# Substitutions in a minibinder against a DUF2262 protein

The target is a DUF2262 domain-containing protein from Veillonellaceae.

Target sequence: MSIVRLPEYEAEFEPEVFEIYALPRSDAHGASPYLKTPKYLHTDRGDFLLNREYQYYTARIDDYAFTLDVDEGSDESCTIALKAFNKIENFKEFEQRISAYISEHLLDLANDWLDNDDQDPITAEIFAKRITMGELAFRNDGTIEVYYDDDDIFWGHCIIANIDAEGNPVHADIAG

Starting binder: DRRRRFEDFSDDRVYYRLRRYYRRLLDRLLRLAEKNIDDPETYRRYIRRAKRVLERMEELYEAYRRRRR

Predicted complex (target, then binder):
């Protein structure tokens, strides 16, 4: 197996385009050259590193990226977002529930976006299986904002779902 | 034209979270394409998705820049 065997598809990306969109990550700023001490928030499921620029704690755990917002008006305190994070015991079960909600609310839009007349309609079951939860942002008001990979159903738009402080999905839309 | 949601930049943190999400997704799609180099159909699908993500990232950046002016 050799990438050098020239996937014809690399010719579809101009090298300059890759350099423009491969901007430096803010993670380099998180390891501050200004001698700021790293701050960790310890949980039973992993350690979160404080991002002082964006004012949240961040971690990757299993297949998910998490952020936990710092409490409003605080530099480092994280109680509200952490409490909401701790309420979810099984993120795979949570994902399944939110995916079903997204499928119920965005299925008509997904079928409106089909590219040609010969495509069969997407069913709710297929839609829910194709989308994948990627990032969960726990806000300092107890709500959660989740970001889904759309599996190209929405032509590269991400799917965002909002969860209220009681843990119920209340809104879903594509980003745009 | 399949465009939505980038007009709603009331908070810089929305831009930075979306940018981070798209950068992570792009990295994942390119890795998946490479992993499937010997399956042309799968490879092409991941590359097509990566191109669309790049288009969304460009639109996101332009919308953000216009609000900062």
């Amino acid at each position: 197996m050799s990438i050098v065997r020239l996937p014809e598809y690399e010719a579809e990306f101009e090298p300059e385009v890759f350099e423009i969109y491969a901007l430096p990550r803010s993670d380099a700023h998180g390891a501050s050259p200004y001698l700021k001490t790293p701050k960790y928030l310890h949980t039973d499921r992993g350690d979160f590193l404080l991002n002082r620029e964006y004012q949240y704690y961040t971690a990757r755990i299993d297949d998910y990226a998490f952020t936990l917002d710092v409490d409003e008006g605080s530099d480092e305190s994280c109680t509200i977002a952490l409490k909401a994070f701790n309420k979810i015991e099984n993120f795979k079960e949570f994902e399944q529930r939110i995916s079903a909600y997204i499928s119920e609310h965005l299925l008509d839009l997904a079928n409106d976006w089909l590219d040609n007349d010969d495509q069969d309609p997407i069913t709710a079951e297929i839609f829910a299986k194709r989308i994948t939860m990627g990032e969960l942002a726990f806000r300092n008001d107890g709500t959660i904002e989740v970001y889904y990979d759309d599996d190209d159903i929405f032509w590269g738009h991400c799917i965002i779902a909002n969860i209220d402080a009681e843990g119920n999905p209340v809104h879903a839309d594509i980003a745009g | 034209d399949r465009r939505r949601r980038f007009e709603d930049f009331s908070d810089d943190r929305v831009y930075y979270r979306l940018r981070r999400y798209y950068r992570r997704l792009l990295d994942r799609l390119l890795r998946l394409a490479e992993k499937n180099i010997d399956d042309p159909e799968t490879y092409r699908r991941y590359i097509r998705r990566a191109k669309r993500v790049l288009e969304r990232m460009e639109e996101l950046y332009e919308a953000y820049r216009r609000r900062r002016r």

All structures and binding effects here are computed predictions, not laboratory measurements.

## E58Q

Problem: Only mutants with better predicted binding are kept. Does E58Q qualify?

Solution: It does not; predicted binding is flat. In the binder's second helix, Glu58 grazes target Tyr21, whereas neutral Gln58 rests against target Val17. The exchange seems to matter little, and the starting design remains the baseline.

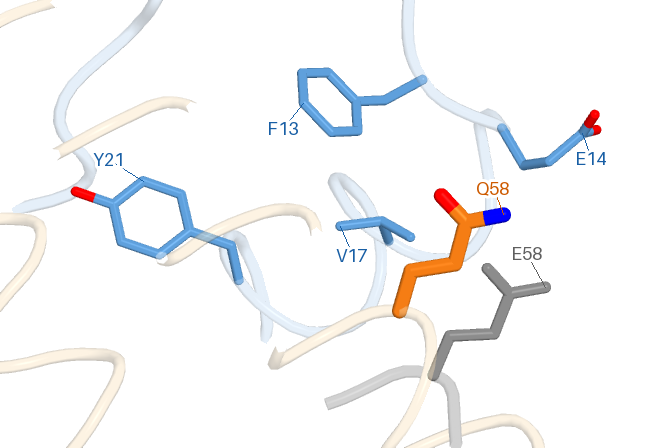
E58Q near target Val17 and Tyr21, with the old side chain gray, the new one orange and target residues blue. The close-ups each come from a single predicted structure, whose polar contacts are dashed; the text goes by what most predictions agree on, which may be fewer bonds.

## D38Y

Problem: What does D38Y do to affinity?

Solution: It leaves predicted affinity about the same. Neither aspartate nor tyrosine at this position between the binder's helices makes steady target contact, so the ring apparently has nothing to grip. The baseline stands.

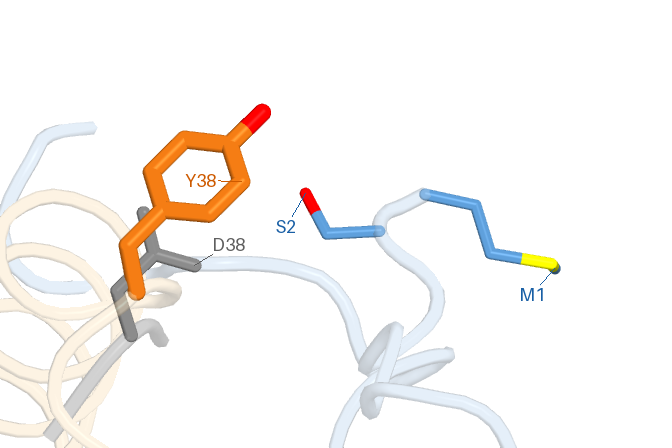
D38Y with target Met1 and Ser2.

## K51R + R69Q

Problem: Suppose K51R + R69Q is introduced. What happens to binding?

Solution: Little change is predicted. In the second helix, Lys51 lies against target Glu12 and Phe13. In a shifted pose, Arg51 forms a salt bridge with Glu12 and leans on target Tyr9. The binder's last residue stays clear of the target in both forms. Neither substitution is kept.

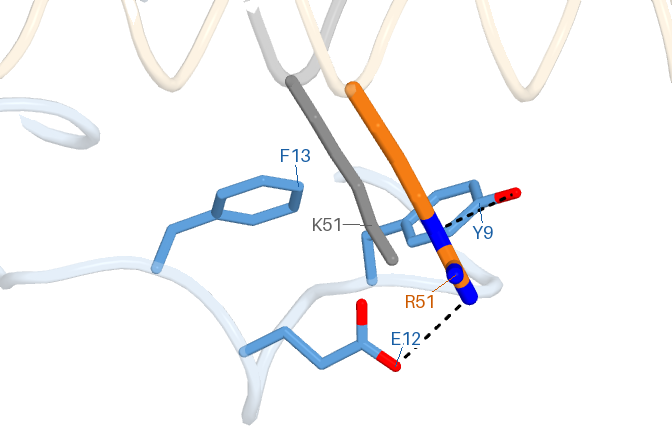
K51R with target Tyr9, Glu12 and Phe13.

## R3H + E34V

Problem: Does R3H + E34V qualify as an improvement?

Solution: It does; predicted binding rises, and this mutant becomes the baseline. In the binder's N-terminal loop, Arg3 only brushes target Trp113 and His157. His3 hydrogen-bonds to the Trp113 backbone and nestles against target Trp113, Asp115 and Trp155, where a compact ring may fit better. Position 34, in the first helix, has no steady contact before or after. The pose also moves, and neither substitution can be credited alone.

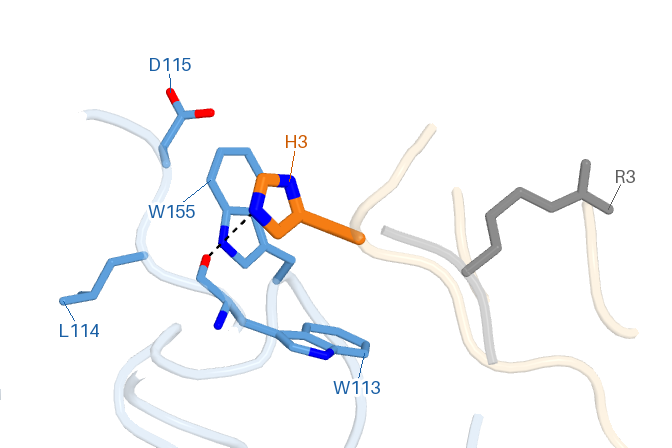
R3H with target Trp113, Asp115 and Trp155, the old binder laid onto the new pose.

## R2P + D27A + R52H

Problem: How does R2P + D27A + R52H affect affinity?

Solution: It raises predicted affinity, and all three are carried forward. Pro2 gives up the hydrogen bond from Arg2 to the backbone of target Leu114. In the first helix, Ala27 just grazes target Tyr21, where Asp27 had no steady contact. In the second, His52 replaces the salt bridge from Arg52 to target Asp152 with a hydrogen bond, still lying against Asp152 and Trp155. As the pose shifts, binder Arg56 bonds to the Trp155 backbone. The individual contributions cannot be separated.

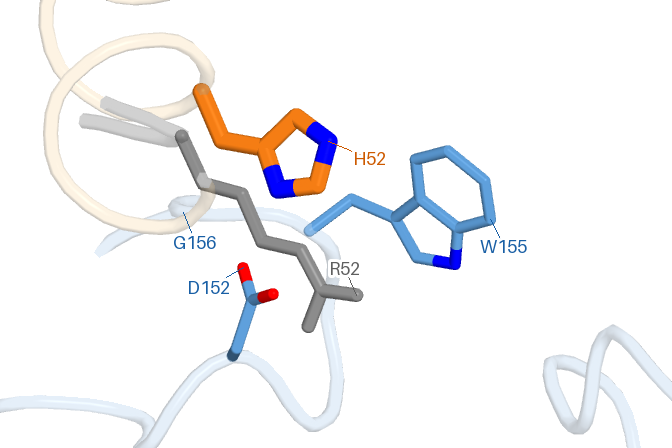
R52H with target Asp152, Trp155 and Gly156.

## Y21F

Problem: If Y21F is made in the binder, what happens to binding?

Solution: It is predicted to improve, giving a new baseline. Binder Tyr21, in the first helix, sits against target Glu135, Tyr147 and Cys158 and hydrogen-bonds to the backbone of Tyr148 and Asp149. Phe21 loses those bonds but contacts all five residues and gains a backbone hydrogen bond to Glu135. The site probably values the ring more than the hydroxyl, which is costly to strip of water.

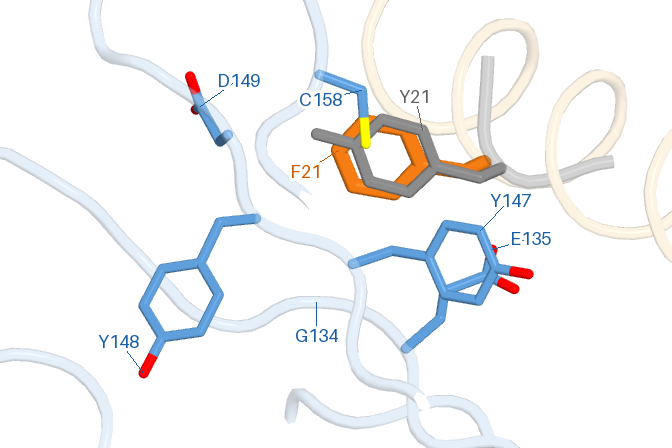
Y21F with target Glu135, Tyr147, Tyr148, Asp149 and Cys158.

## R13F

Problem: Does R13F earn a place by improving binding?

Solution: No; predicted binding is level, so Arg13 stays. In the first helix it lies against target Tyr54 and Tyr56, bonds to the Tyr54 backbone and pairs with target Asp69. Phe13 keeps the tyrosine contacts and adds target Arg139, but loses both polar links. Packing plausibly offsets that loss.

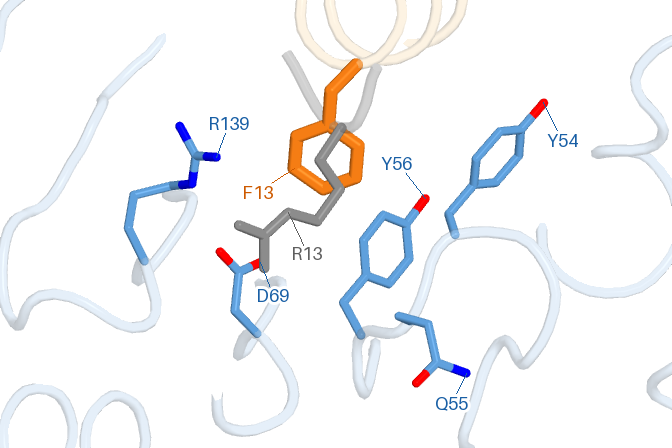
R13F with target Tyr54, Tyr56, Asp69 and Arg139.

## A27V

Problem: What is the effect of A27V on affinity?

Solution: Predicted affinity hardly moves. Although the pose shifts, neither Ala27 nor the bulkier Val27 holds a target contact from this spot in the first helix. The baseline keeps alanine.

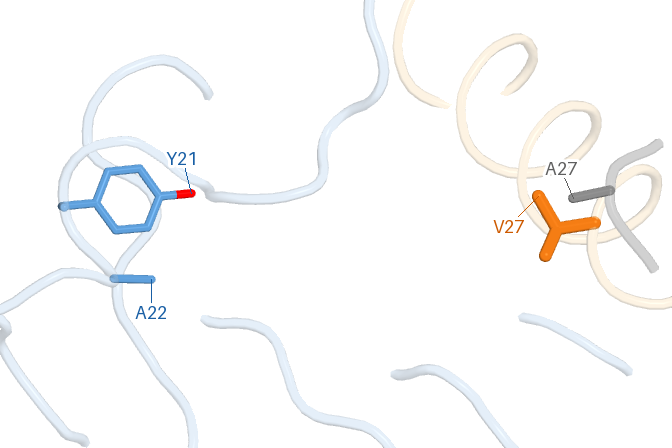
A27V with target Tyr21 and Ala22.

## R20D

Problem: Suppose R20D is introduced. How does binding respond?

Solution: It is expected to strengthen, and this mutant becomes the baseline. Arg20, in the first helix, bonds to target Thr58 and forms a salt bridge with target Glu135, while Asp20 merely skims target Tyr56. These local losses do not explain the gain. The cause may be the shifted pose, in which binder His3 engages target Asp173 and Ile174, and binder Arg4 switches its salt bridge from Asp173 to target Glu145.

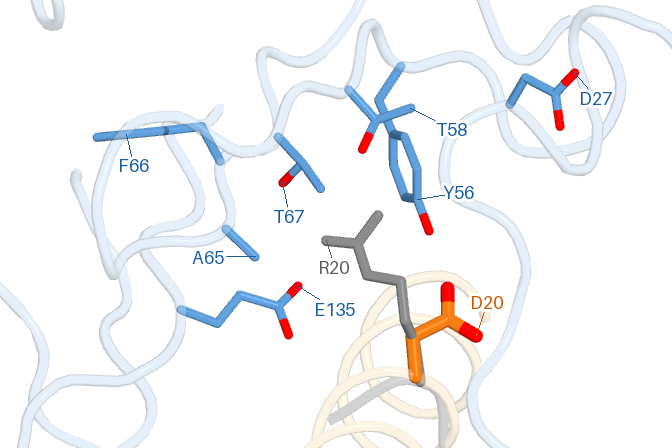
R20D with target Tyr56, Thr58, Thr67 and Glu135.

## E59D

Problem: Does E59D meet the bar of better binding?

Solution: It does not; predicted binding falls, and Glu59 stays. In the second helix, Glu59 scarcely reaches target His157, and Asp59 scarcely reaches target Gly176. The pose shifts and binder Phe9 leaves target Ala175. Aspartate's lower helix propensity may contribute, but the contacts give no clear reason.

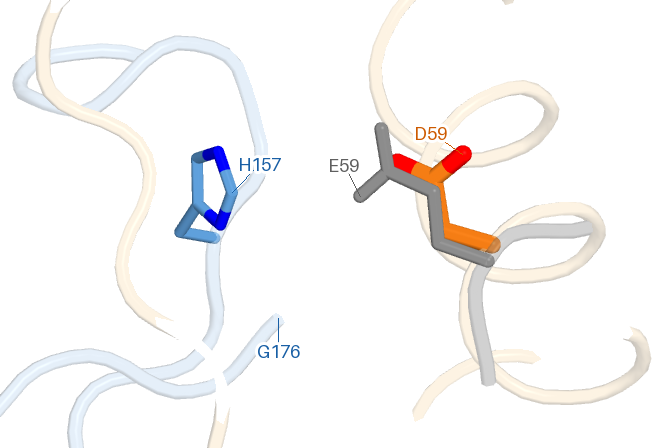
E59D with target His157 and Gly176.

## R4K + R5P + D12P

Problem: What does R4K + R5P + D12P do to affinity?

Solution: It reduces predicted affinity, so none is kept. In the N-terminal loop, Arg4 pairs with target Glu145, bonds to Asn162 and makes backbone-to-backbone hydrogen bonds with Ile174 and Gly176. Lys4 pairs with target Asp173 instead, losing the Glu145 and Asn162 links and the backbone pairing. Position 5 only grazes Gly176, and position 12 in the first helix stays off the target, before and after. The prolines may distort the backbone, but this mutant cannot apportion blame.

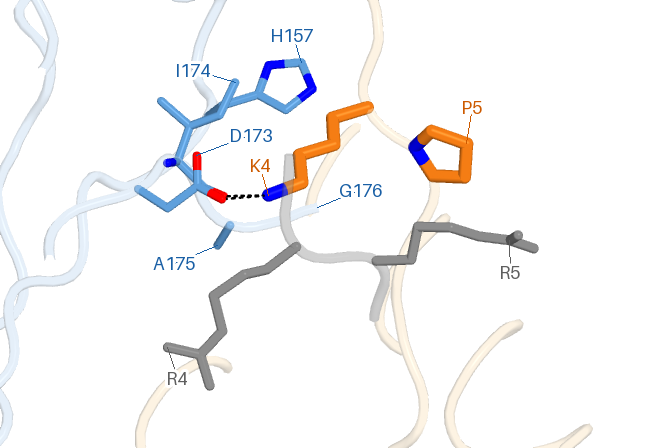
R4K and R5P with target His157 and Asp173 through Gly176, the old binder laid onto the new pose.

## R5P

Problem: Suppose R5P is made alone. What happens to binding?

Solution: It is predicted to weaken, and Arg5 stays. Arg5 has only a glancing contact with target Gly176, and Pro5 has no steady one. Yet binder His3 loses target Asp173 and Ile174, and binder Arg4 loses target Glu145. Proline's restricted backbone probably pulls its neighbours out of position.

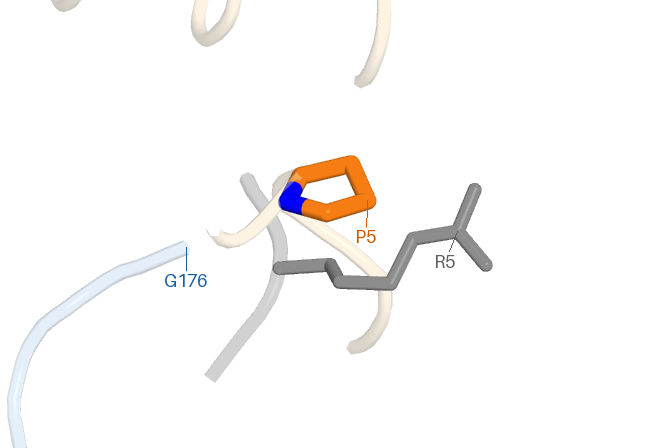
R5P with target Gly176.

## R4Y

Problem: Does R4Y qualify for keeping?

Solution: It does not; predicted binding is flat. Tyr4 loses the salt bridge to target Glu145 but spreads over target Ile160, His171 and Asp173 through Ala175. Like Arg4, it bonds to Asn162 and pairs its backbone with Ile174 and Gly176. Those shared bonds may matter more than charge.

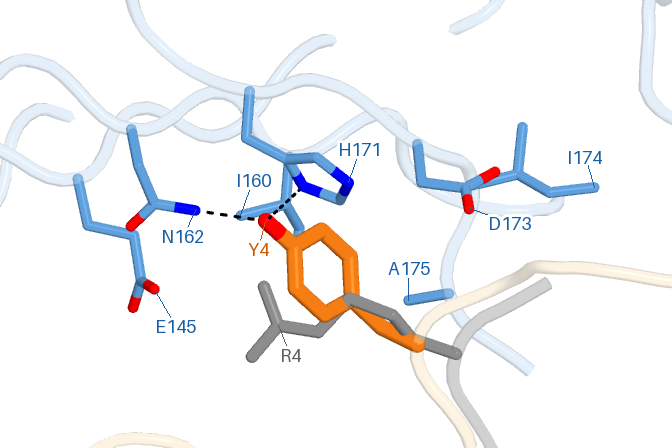
R4Y with target Glu145, Ile160, Asn162, His171 and Asp173.

## R49V

Problem: How does R49V change affinity?

Solution: It sharply reduces predicted affinity, and the baseline stands. From the second helix, Arg49 forms salt bridges with target Asp149 and Asp151 and lies against Asp152. With Val49, no reliable pose emerges, so its contacts are unknown. A short, uncharged side chain presumably cannot satisfy this acidic cluster.

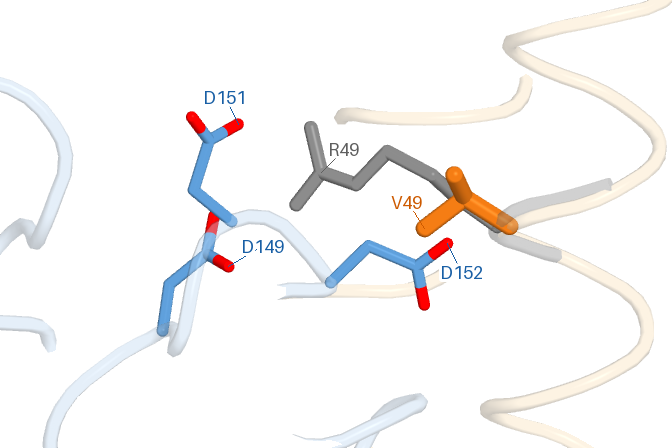
R49V with target Asp149, Asp151 and Asp152, the mutant laid onto the earlier design's pose.

## L54I

Problem: If L54I is introduced, what becomes of binding?

Solution: Little change is expected, and Leu54 stays. In the second helix it contacts target Tyr9, Phe13 and Tyr21, whereas Ile54 contacts target Leu6 and Tyr9. Binder Leu30 picks up Phe13, suggesting that this hydrophobic patch can be covered in several ways.

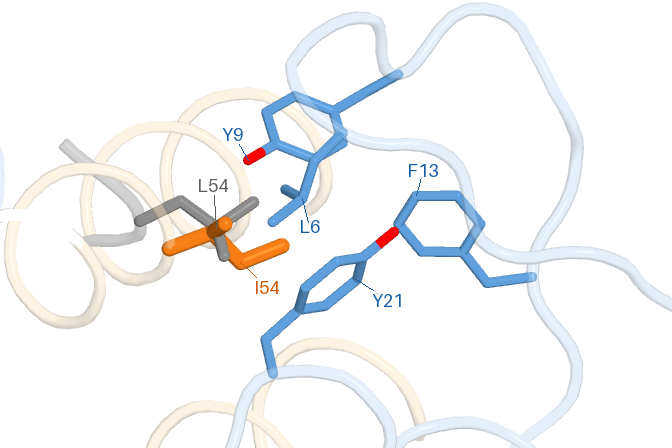
L54I with target Leu6, Tyr9, Phe13 and Tyr21.

## What this target wants

The best design carries R2P + R3H + R20D + Y21F + D27A + E34V + R52H. It is predicted to bind far better than the starting design, with a confidently modelled interface.

Final binder: DPHRRFEDFSDDRVYYRLRDFYRRLLARLLRLAVKNIDDPETYRRYIRRAKHVLERMEELYEAYRRRRR

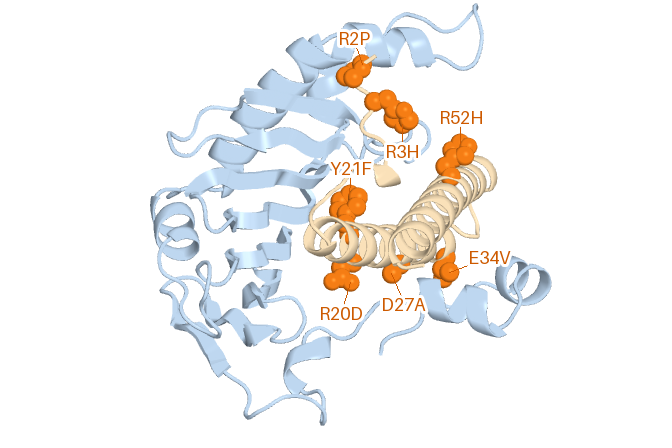
The final complex, with the target pale blue, the binder pale orange and side chains that differ from the start as orange spheres.

The predictions favor arginine at binder position 49, facing target Asp149 and Asp151, and phenylalanine over tyrosine at 21, against target Tyr147 and Cys158. They also favor an N-terminal loop that pairs with the backbone of target Ile174 and Gly176, with arginine or tyrosine at 4 reaching target Asn162.

Binder position 13 accepts arginine or phenylalanine against target Tyr54 and Tyr56, and 54 accepts leucine or isoleucine near target Tyr9. Aspartate is preferred to arginine at 20, probably indirectly. Histidines at 3 and 52 belong to favorable combinations but are untested alone.

The predictions argue against valine at binder position 49, proline at 5 and aspartate at 59, and show no reward for added bulk at 27 or 38.